The starting design was an 81-residue minibinder, aimed at a GNAT family acetyltransferase from unclassified Klosneuvirinae.

Target: MYNISKLRKWDYTRGYLQLLNQLDEPNNNRTHVISYEKFRRQYNKLTSNIFVMRDKNKVIASGSIFIEKKFTHNLGSVGHIEDIVVDKNYRKEGLGKQILDKLINYAKGNGCYEVVSNCTEKNIRFYKKCRFIRKETKMVYKIKD

Starting design: SLEEIDKQFSRAIQLIGKIKQALFAILGKTEARIKAAEKKGKKADPKDVKLAEKLIKLIAKLDSIAKALSLAQDELEKIMS

Here is the predicted structure of the unmutated complex.
């Protein structure tokens, strides 16, 4: 079992950006070429909470959550899960569910009334096994191609 | 200036990452030789086993140094704020 904790700046040398390069994104996910100076600047500006799982000094899984404060639902909050990735050599060990459970518990501790994620069709079964229900359709207006 | 010193911390941390990458390449080749011998039912070369152990320890030391530099850089940035 691997501990799950927040991303730290020194995870830069422990393969974090290389792990992000494995995200199922179309085109040019070249996170592995980001310099430490750029990484550190972006890290200091993050409004999301990024959690990582480590095998010794290697980052092997990651997930992100953003807490949205609202006026609706009696000043409620919603947790938005993004960028769940598990290193290709560590898949089929249930690590994706462990990261997801950590993010859900973080949302509960921050007063969220629900947690949402946008996923591709191939990941619906994964989320349903974790008690997510399919509810609404994501609409995208692209600013940049 | 303090900004120049801050950038030097960032350069040092990035260099440690590059050094680790080079050490991982050597470790990977060493571990491949150990595994090839075992697949043939032979004992691995003791020099390869010792080298792999030393490389793993060196990489762990570099991880500690990168963390320490990052923490020191945090203190510098508090001074700058």
């Amino acid at each position: 079992m691997y501990n799950i904790s927040k991303l730290r700046k020194w995870d830069y040398t422990r393969g974090y950006l290389q792990l992000l390069n494995q995200l199922d994104e179309p085109n040019n996910n070249r996170t592995h070429v980001i310099s430490y100076e750029k990484f550190r600047r972006q890290y200091n500006k993050l409004t999301s909470n990024i959690f990582v799982m480590r095998d010794k000094n290697k980052v092997i899984a990651s997930g992100s959550i953003f807490i949205e404060k609202k006026f609706t639902h009696n000043l409620g909050s919603v947790g938005h899960i993004e960028d769940i990735v598990v290193d290709k050599n560590y898949r089929k060990e249930g690590l994706g569910k462990q990261i997801l459970d950590k993010l859900i518990n973080y949302a509960k501790g921050n007063g969220c009334y629900e947690v949402v994620s946008n996923c591709t069709e191939k990941n619906i079964r994964f989320y349903k096994k974790c008690r997510f229900i399919r509810k609404e359709t994501k609409m995208v207006y692209k600013i940049k191609d | 200036s303090l900004e120049e010193i801050d950038k030097q911390f960032s350069r040092a941390i990035q260099l440690i990452g590059k050094i680790k990458q080079a050490l991982f390449a050597i470790l990977g080749k060493t571990e491949a030789r150990i595994k090839a011998a075992e697949k043939k039912g032979k004992k691995a070369d003791p020099k390869d086993v010792k080298l792999a152990e030393k490389l793993i320890k060196l990489i762990a030391k570099l991880d500690s140094i990168a963390k320490a530099l990052s923490l020191a850089q945090d203190e510098l940035e508090k001074i700058m704020s």

The structures and binding effects that follow were all computed, not measured, and may be mistaken.

The binder lay with two helices against the target. From the first, Ser10, Ile13, Gln14 and Lys20 met the target's Glu37, Tyr36, Ser35 and Thr13, respectively. From the second, Asp63 reached target Arg14 and Asn57, Ala66 rested on target Thr13, and Lys67 and Leu71 leaned on target Trp10. Further along, Gln73, Asp74 and Glu77 gathered around target Arg40.

Each step made substitutions in the running best binder and was judged against it.

## Step 1: Ile13 and Leu71

We began with p.Ile13Val and p.Leu71Tyr, at residues that lay against the target's Tyr36 and Trp10, respectively. The pair was predicted to impair binding and was dropped. The variant could not be placed reliably. Shortening one hydrophobic side chain or enlarging the other may have spoiled the fit against these rings.

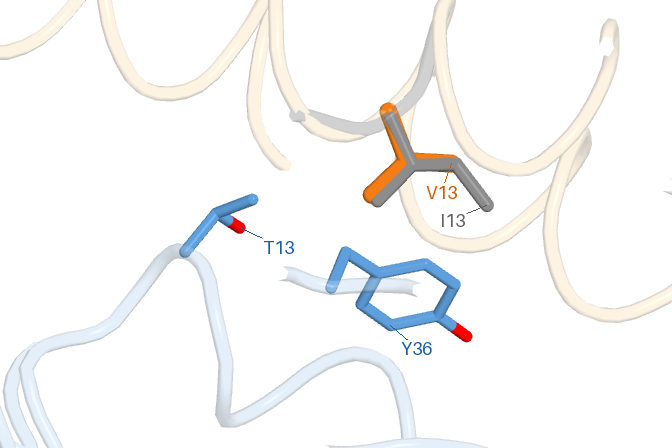
The p.Ile13Val variant is laid onto the earlier pose near target Thr13 and Tyr36, with the old side chain gray, the new one orange and target residues blue. Dashes in these pictures mark polar contacts in a single prediction; the text counts only contacts that most of the models share.

## Step 2: Gln21

Next came p.Gln21Leu, where glutamine had made no lasting contact. This was a better predicted binder and became the running best. Leucine only grazed target Gln18, while the binder's Asp6 gained a salt bridge to target Arg40, and Gln73 and Asp74 lost their bonds to it. Leucine's liking for helices may have helped, but the contacts offered no clear explanation.

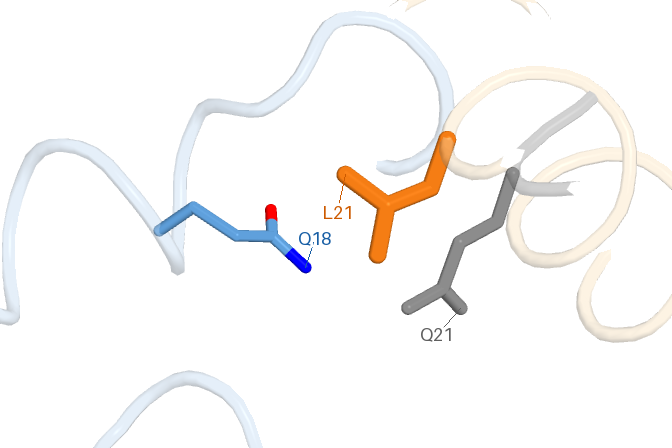
Here p.Gln21Leu appears beside target Gln18.

## Step 3: Lys20, Asp63, Leu71 and Gln73

This step combined p.Lys20Tyr, p.Asp63Asn, p.Leu71Ala and p.Gln73Met. Lys20 had hydrogen-bonded to target Thr13, Asp63 had formed a salt bridge with target Arg14, and Leu71 and Gln73 had touched target Trp10 and Arg40. The set was predicted to destabilize the complex and was discarded.

Tyrosine spread across target Thr13, Arg14 and Gly15, asparagine hydrogen-bonded to target Asn57, and methionine reached target Tyr36. But the salt bridge was gone and alanine fell short of Trp10, losses that perhaps outweighed the gains.

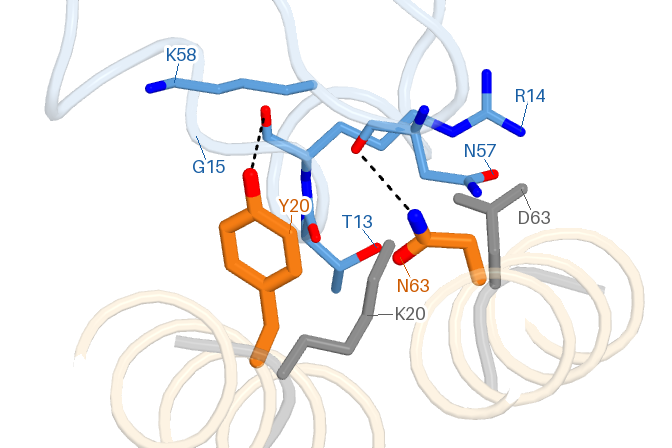
The substitutions p.Lys20Tyr and p.Asp63Asn are shown with target Thr13, Arg14, Gly15 and Asn57.

## Step 4: Ile13, Gly17, Ala66 and Lys67

Here p.Ile13Leu, p.Gly17Glu, p.Ala66Leu and p.Lys67Asn came together. Ile13 and Lys67 had rested on the target's Tyr36 and Trp10, while Ala66 touched target Thr13 and Gly17 brushed it. The combination was predicted to be severely damaging and was dropped. No dependable pose emerged. Replacing both small residues near Thr13 may have crowded the interface, though no substitution was isolated.

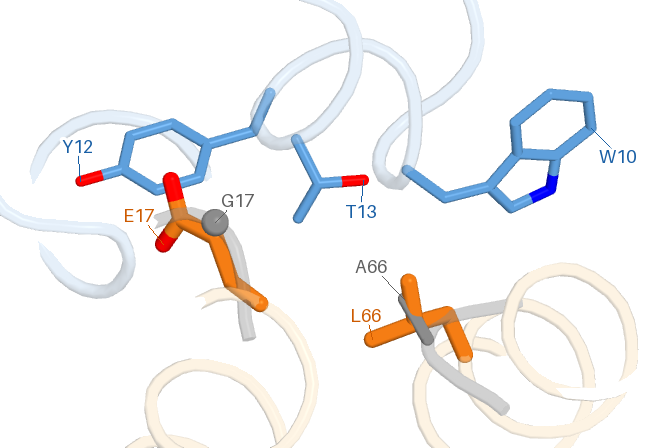
This view shows p.Gly17Glu and p.Ala66Leu with target Trp10, Tyr12 and Thr13.

## Step 5: Gln14 and Glu38

We turned to p.Gln14Lys and p.Glu38Lys. Gln14 had nestled against target Tyr12 and Ser35 and hydrogen-bonded to the backbone of target Tyr36; Glu38 had no regular partner. The result, a much poorer predicted binder with no trustworthy pose, was set aside. Lysine cannot accept a hydrogen bond as glutamine can, which makes position 14 the likelier cause.

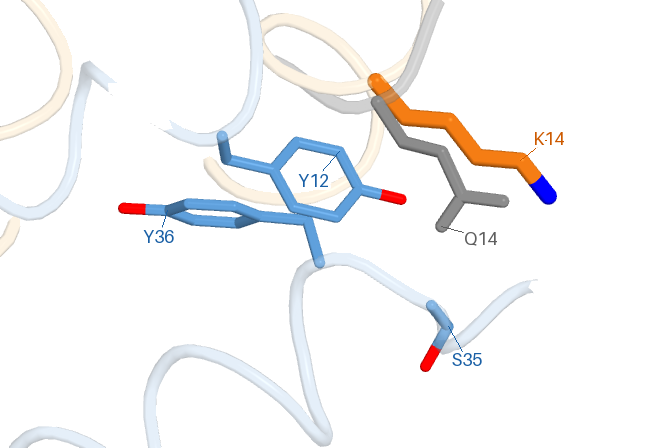
Target Tyr12, Ser35 and Tyr36 are drawn around p.Gln14Lys.

## Step 6: Ser10, Arg11, Gln14 and Ile34

The substitutions were p.Ser10Glu, p.Arg11Lys, p.Gln14Lys and p.Ile34Lys. Ser10 had hydrogen-bonded to target Glu37 and Gln14 to the target's Tyr36 backbone, while Arg11 and Ile34 had no steady partners. Binding was predicted to be strongly impaired, and the running best stood. The variant's position was uncertain. Lysine at 14 was again a suspect, and glutamate at 10 may have repelled Glu37.

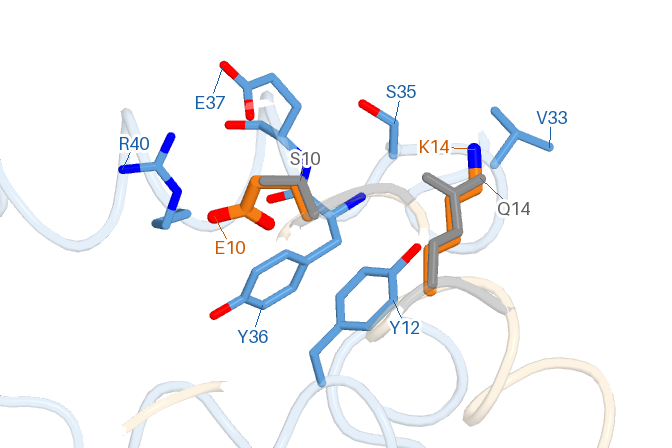
Laid onto the earlier pose, p.Ser10Glu and p.Gln14Lys appear near target Tyr12, Ser35, Tyr36 and Glu37.

## Step 7: Asp6, Ser10, Asp63 and Glu77

This step joined p.Asp6Trp, p.Ser10Tyr, p.Asp63Ser and p.Glu77Gln. Asp6 and Glu77 had formed salt bridges with target Arg40, and Asp63 with target Arg14; Ser10 had bonded to target Glu37. The group was predicted to destabilize the complex greatly and was dropped. No convincing arrangement was found, plausibly because the arginines lost acidic partners just as bulky rings arrived.

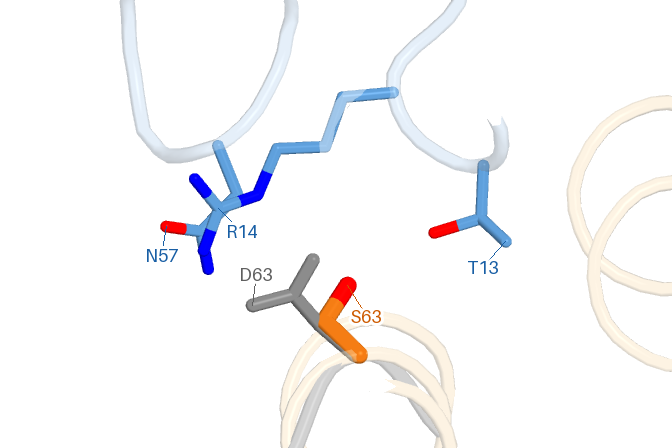
The p.Asp63Ser variant is overlaid on the earlier pose by target Thr13, Arg14 and Asn57.

## Step 8: Gly17 and Lys20

Then came p.Gly17Ala and p.Lys20Met. Gly17 had skimmed target Thr13, and Lys20 had hydrogen-bonded to it while sitting near the like charge of target Arg14. Predicted to be highly advantageous, the pair entered the running best.

Alanine settled against target Tyr12 and Thr13. Methionine kept touching Thr13 without the hydrogen bonds, and the binder's Phe24 gained contact with target Arg14 and Lys58. Removing the repulsion while keeping a long side chain probably helped, although alanine may have contributed.

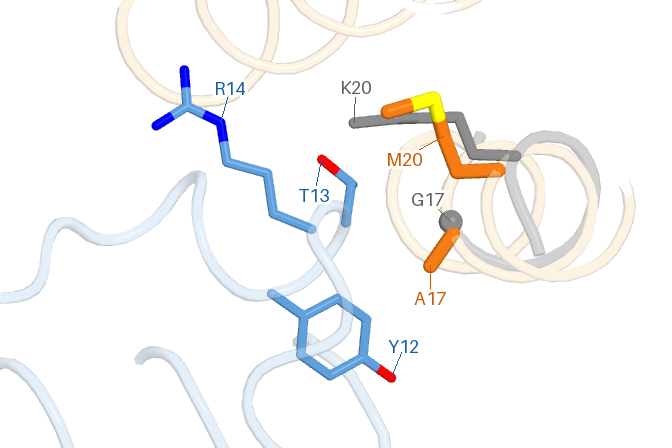
Both p.Lys20Met and p.Gly17Ala are shown with target Tyr12, Thr13 and Arg14.

## Step 9: Leu51

The substitution p.Leu51Lys changed a second-helix residue with no lasting target contact. It was predicted to be tolerated, but brought no gain and was not kept. Lysine found no partner either, presumably lying too far from the target to matter.

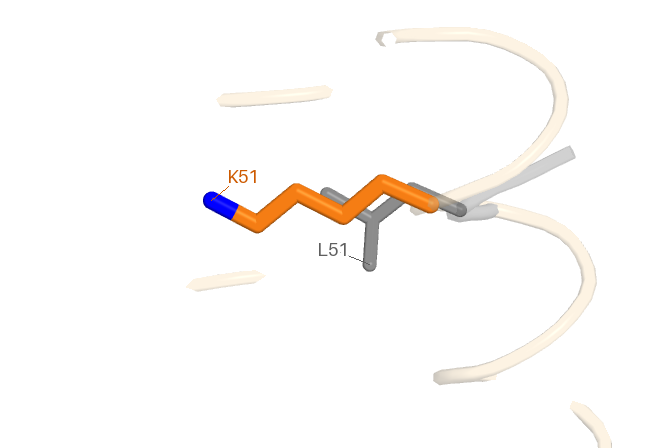
Here p.Leu51Lys has no target residue close enough to be drawn.

## Step 10: Ile16, Ala17, Ala22 and Glu38

This step brought p.Ile16Val, p.Ala17Gly, p.Ala22Pro and p.Glu38Lys. Ile16 had grazed target Thr13, Ala17 had rested on target Tyr12 and Thr13, and the others had no steady contact. Together they were predicted to improve binding, and all were carried forward.

Valine and glycine only brushed Thr13, and proline and lysine found no partners, so the contacts did not explain the gain. Still, alanine at 17 proved dispensable, and the acceptance of lysine at 38 strengthened the suspicion that p.Gln14Lys had caused the trouble in step 5.

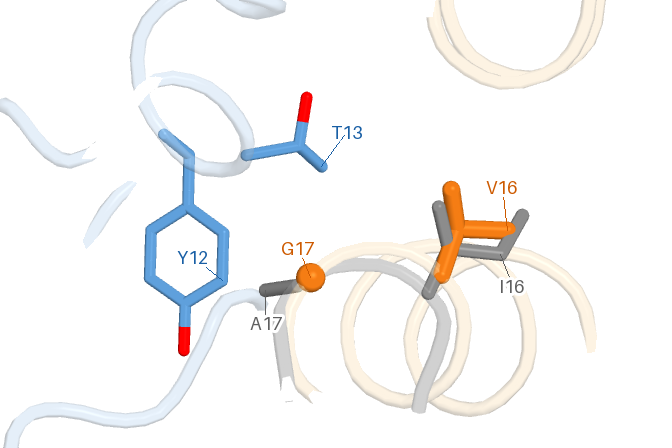
The substitutions p.Ala17Gly and p.Ile16Val appear beside target Tyr12 and Thr13.

## Step 11: Lys67

On its own, p.Lys67Asp replaced a lysine lying against target Trp10. It was predicted to be very damaging and was rejected. Aspartate still touched the tryptophan, while the binder's Gln73 and Asp74 lost their bonds to target Arg40. Those bonds had also gone in step 2, so the likelier reason was local: a long, positive side chain suits an aromatic ring better than a short, negative one.

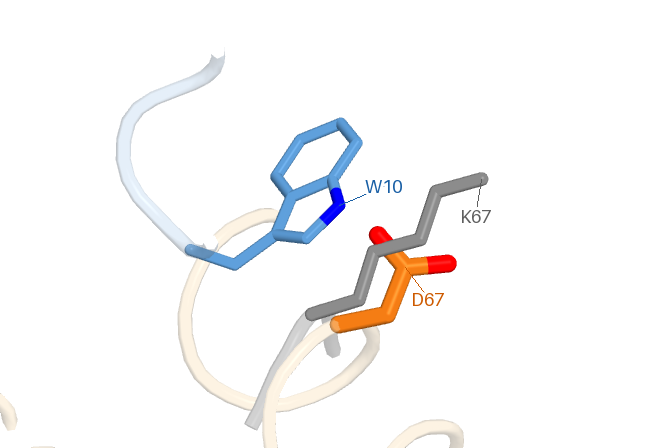
Target Trp10 is drawn next to p.Lys67Asp.

## Step 12: Met20

With p.Met20Glu, we revisited the residue resting on target Thr13. The variant was a far poorer predicted binder, so methionine stayed. Glutamate kept the contact and added a hydrogen bond to Thr13, but formed no salt bridge with nearby target Arg14. Taken with the earlier lysine, this suggested that a charge of either sign sheds water here without enough in return.

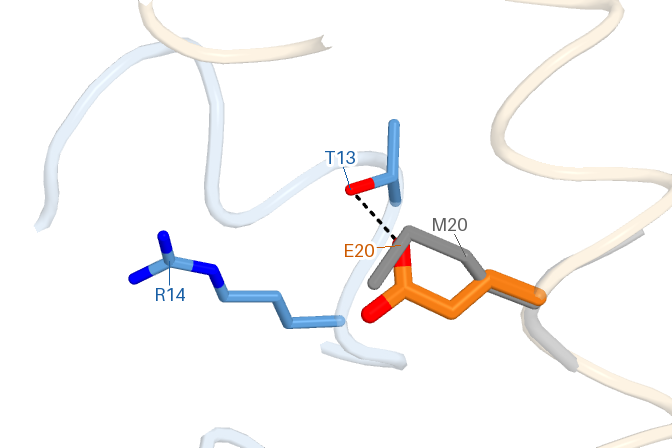
This close-up shows p.Met20Glu with target Thr13 and Arg14.

## Step 13: Phe24, Ile56, Lys67 and Asp74

Next were p.Phe24Asp, p.Ile56Trp, p.Lys67Phe and p.Asp74Glu. Phe24 had covered target Arg14, Asn57 and Lys58, while Ile56 and Lys67 had touched target Lys56 and Trp10. Asp74 had formed salt bridges with target Lys9 and Arg40. A large destabilization of the complex was predicted, and nothing was kept. The binder could not be positioned with confidence. Losing the broad phenylalanine surface may have mattered, as may crowding by the new rings.

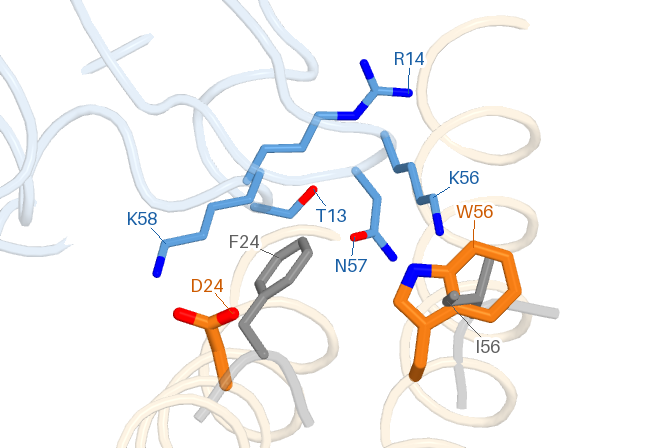
Here p.Phe24Asp and p.Ile56Trp are seen with target Arg14, Lys56, Asn57 and Lys58.

## Step 14: Lys7 and Ile13

We paired p.Lys7Arg with p.Ile13Ala. Lys7 had made glancing contact with target Glu37, and Ile13 had pressed against target Tyr36. These were predicted to impair binding and were dropped. Both new residues kept the same partners, but alanine probably covered too little of the ring, an idea consistent with valine in step 1.

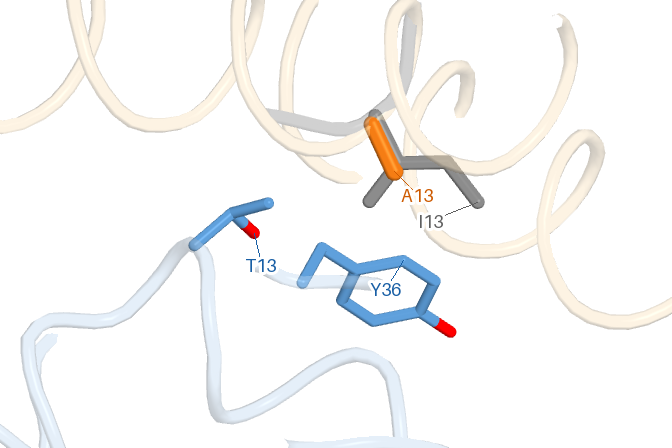
The substitution p.Ile13Ala is shown with target Thr13 and Tyr36.

## Step 15: Glu31

In p.Glu31Asp, an acid that formed a salt bridge with target Lys56 was shortened. Predicted binding was essentially unchanged, and glutamate was retained. Aspartate made the same bridge, presumably because the flexible lysine could reach either acid.

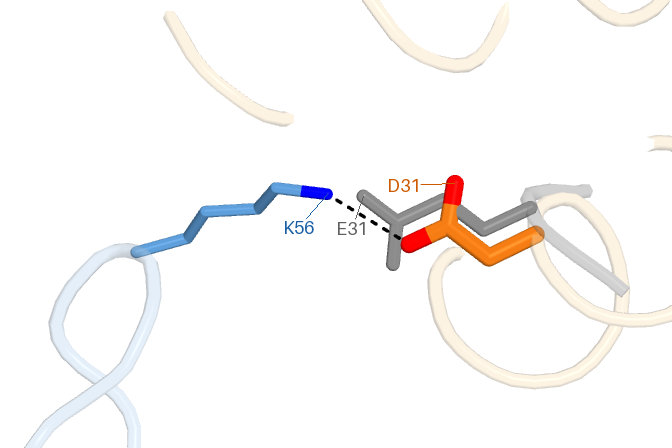
Target Lys56 appears beside p.Glu31Asp.

## Step 16: Leu27 and Asp63

Here we had p.Leu27Lys and p.Asp63Thr. Leu27 had brushed target Lys56, and Asp63 had paired with target Arg14 while touching target Asn57. This poorer predicted binder was not taken forward.

Threonine still touched both partners but could make no salt bridge. The new lysine found no steady contact, and the binder's Glu31 lost its bridge to target Lys56. Adding positive charge and removing negative charge likely suited this basic patch badly.

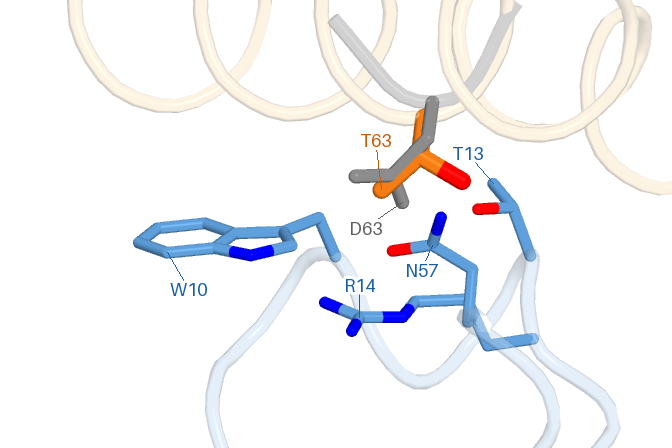
This view places p.Asp63Thr among target Trp10, Thr13, Arg14 and Asn57.

## Step 17: Ser70

The substitution p.Ser70Asp altered a residue in light contact with target Lys9, Trp10, Tyr36 and Arg40. It was predicted to be tolerated, without real advantage, and serine stayed. Aspartate formed salt bridges with Lys9 and Arg40 and a hydrogen bond to Tyr36. The cost of stripping water from an acid may have cancelled these gains, especially as the binder's Asp74 already served both basic residues.

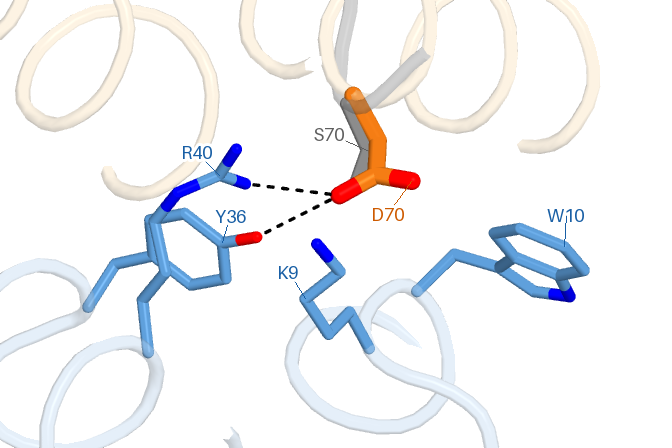
Target Lys9, Trp10, Tyr36 and Arg40 are drawn around p.Ser70Asp.

## Step 18: Ser10, Gln14, Ser64 and Gln73

This step combined p.Ser10Asn, p.Gln14Glu, p.Ser64Lys and p.Gln73Asn. Ser10 had touched target Glu37, Gln14 and Gln73 had hydrogen-bonded to the target's Tyr36 backbone and Arg40, and Ser64 had no regular partner. The set was predicted to be about neutral and was not adopted.

Asn10 still met Glu37, and Glu14 and Asn73 kept those hydrogen bonds. Glutamate, like glutamine and unlike lysine, can accept a hydrogen bond, which may be what position 14 requires.

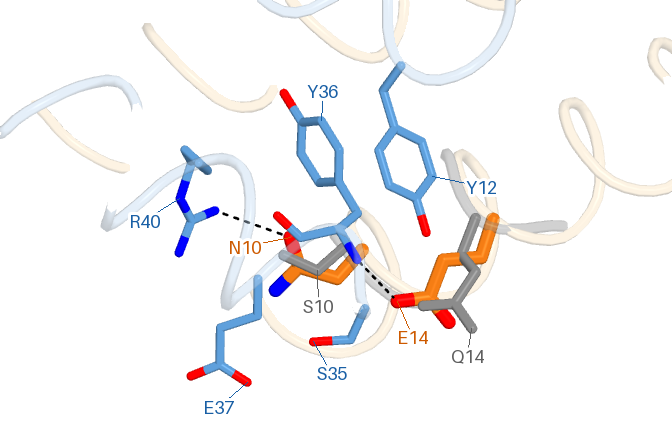
Both p.Gln14Glu and p.Ser10Asn appear with target Tyr12, Ser35, Tyr36 and Glu37.

## The design overall, and what the target favors

The overall best came from step 10 and was a far better predicted binder than the start, with a confidently modelled interface. It carried p.Ile16Val, p.Lys20Met, p.Gln21Leu, p.Ala22Pro and p.Glu38Lys, with position 17 back to glycine.

Final design: SLEEIDKQFSRAIQLVGKIMLPLFAILGKTEARIKAAKKKGKKADPKDVKLAEKLIKLIAKLDSIAKALSLAQDELEKIMS

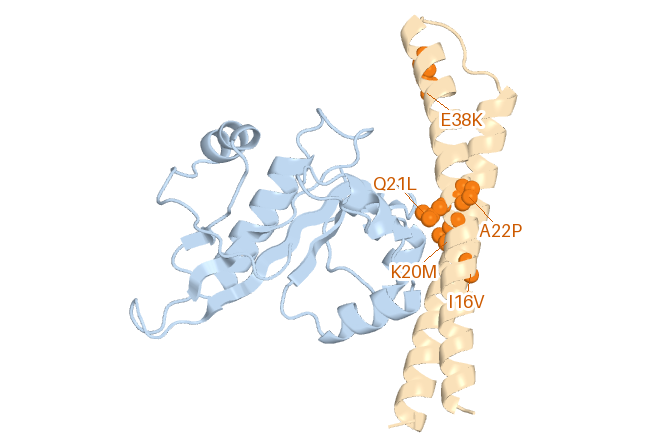
The whole final complex shows the target in pale blue, the binder in pale orange and side chains that differ from the start as orange spheres.

The predictions favored a long, uncharged side chain at binder position 20, against target Thr13, and lysine over aspartate at 67, against target Trp10. They favored keeping the hydrophobic Ile13, Phe24 and Leu71 over the target's Tyr36, Arg14 and Trp10, a hydrogen-bond acceptor at 14, and small residues at 17 and 66, though that evidence came from combined substitutions.

The target's basic residues were best met by the acids already in place: binder position 31 for Lys56, 63 for Arg14, 74 for Lys9 and Arg40, and 77 for Arg40. Another acid at 70 added no predicted benefit. The predictions argued against a charge at 20, lysine at 14, aspartate at 67 and, more tentatively, losing the acid at 63 or putting bulk near target Thr13.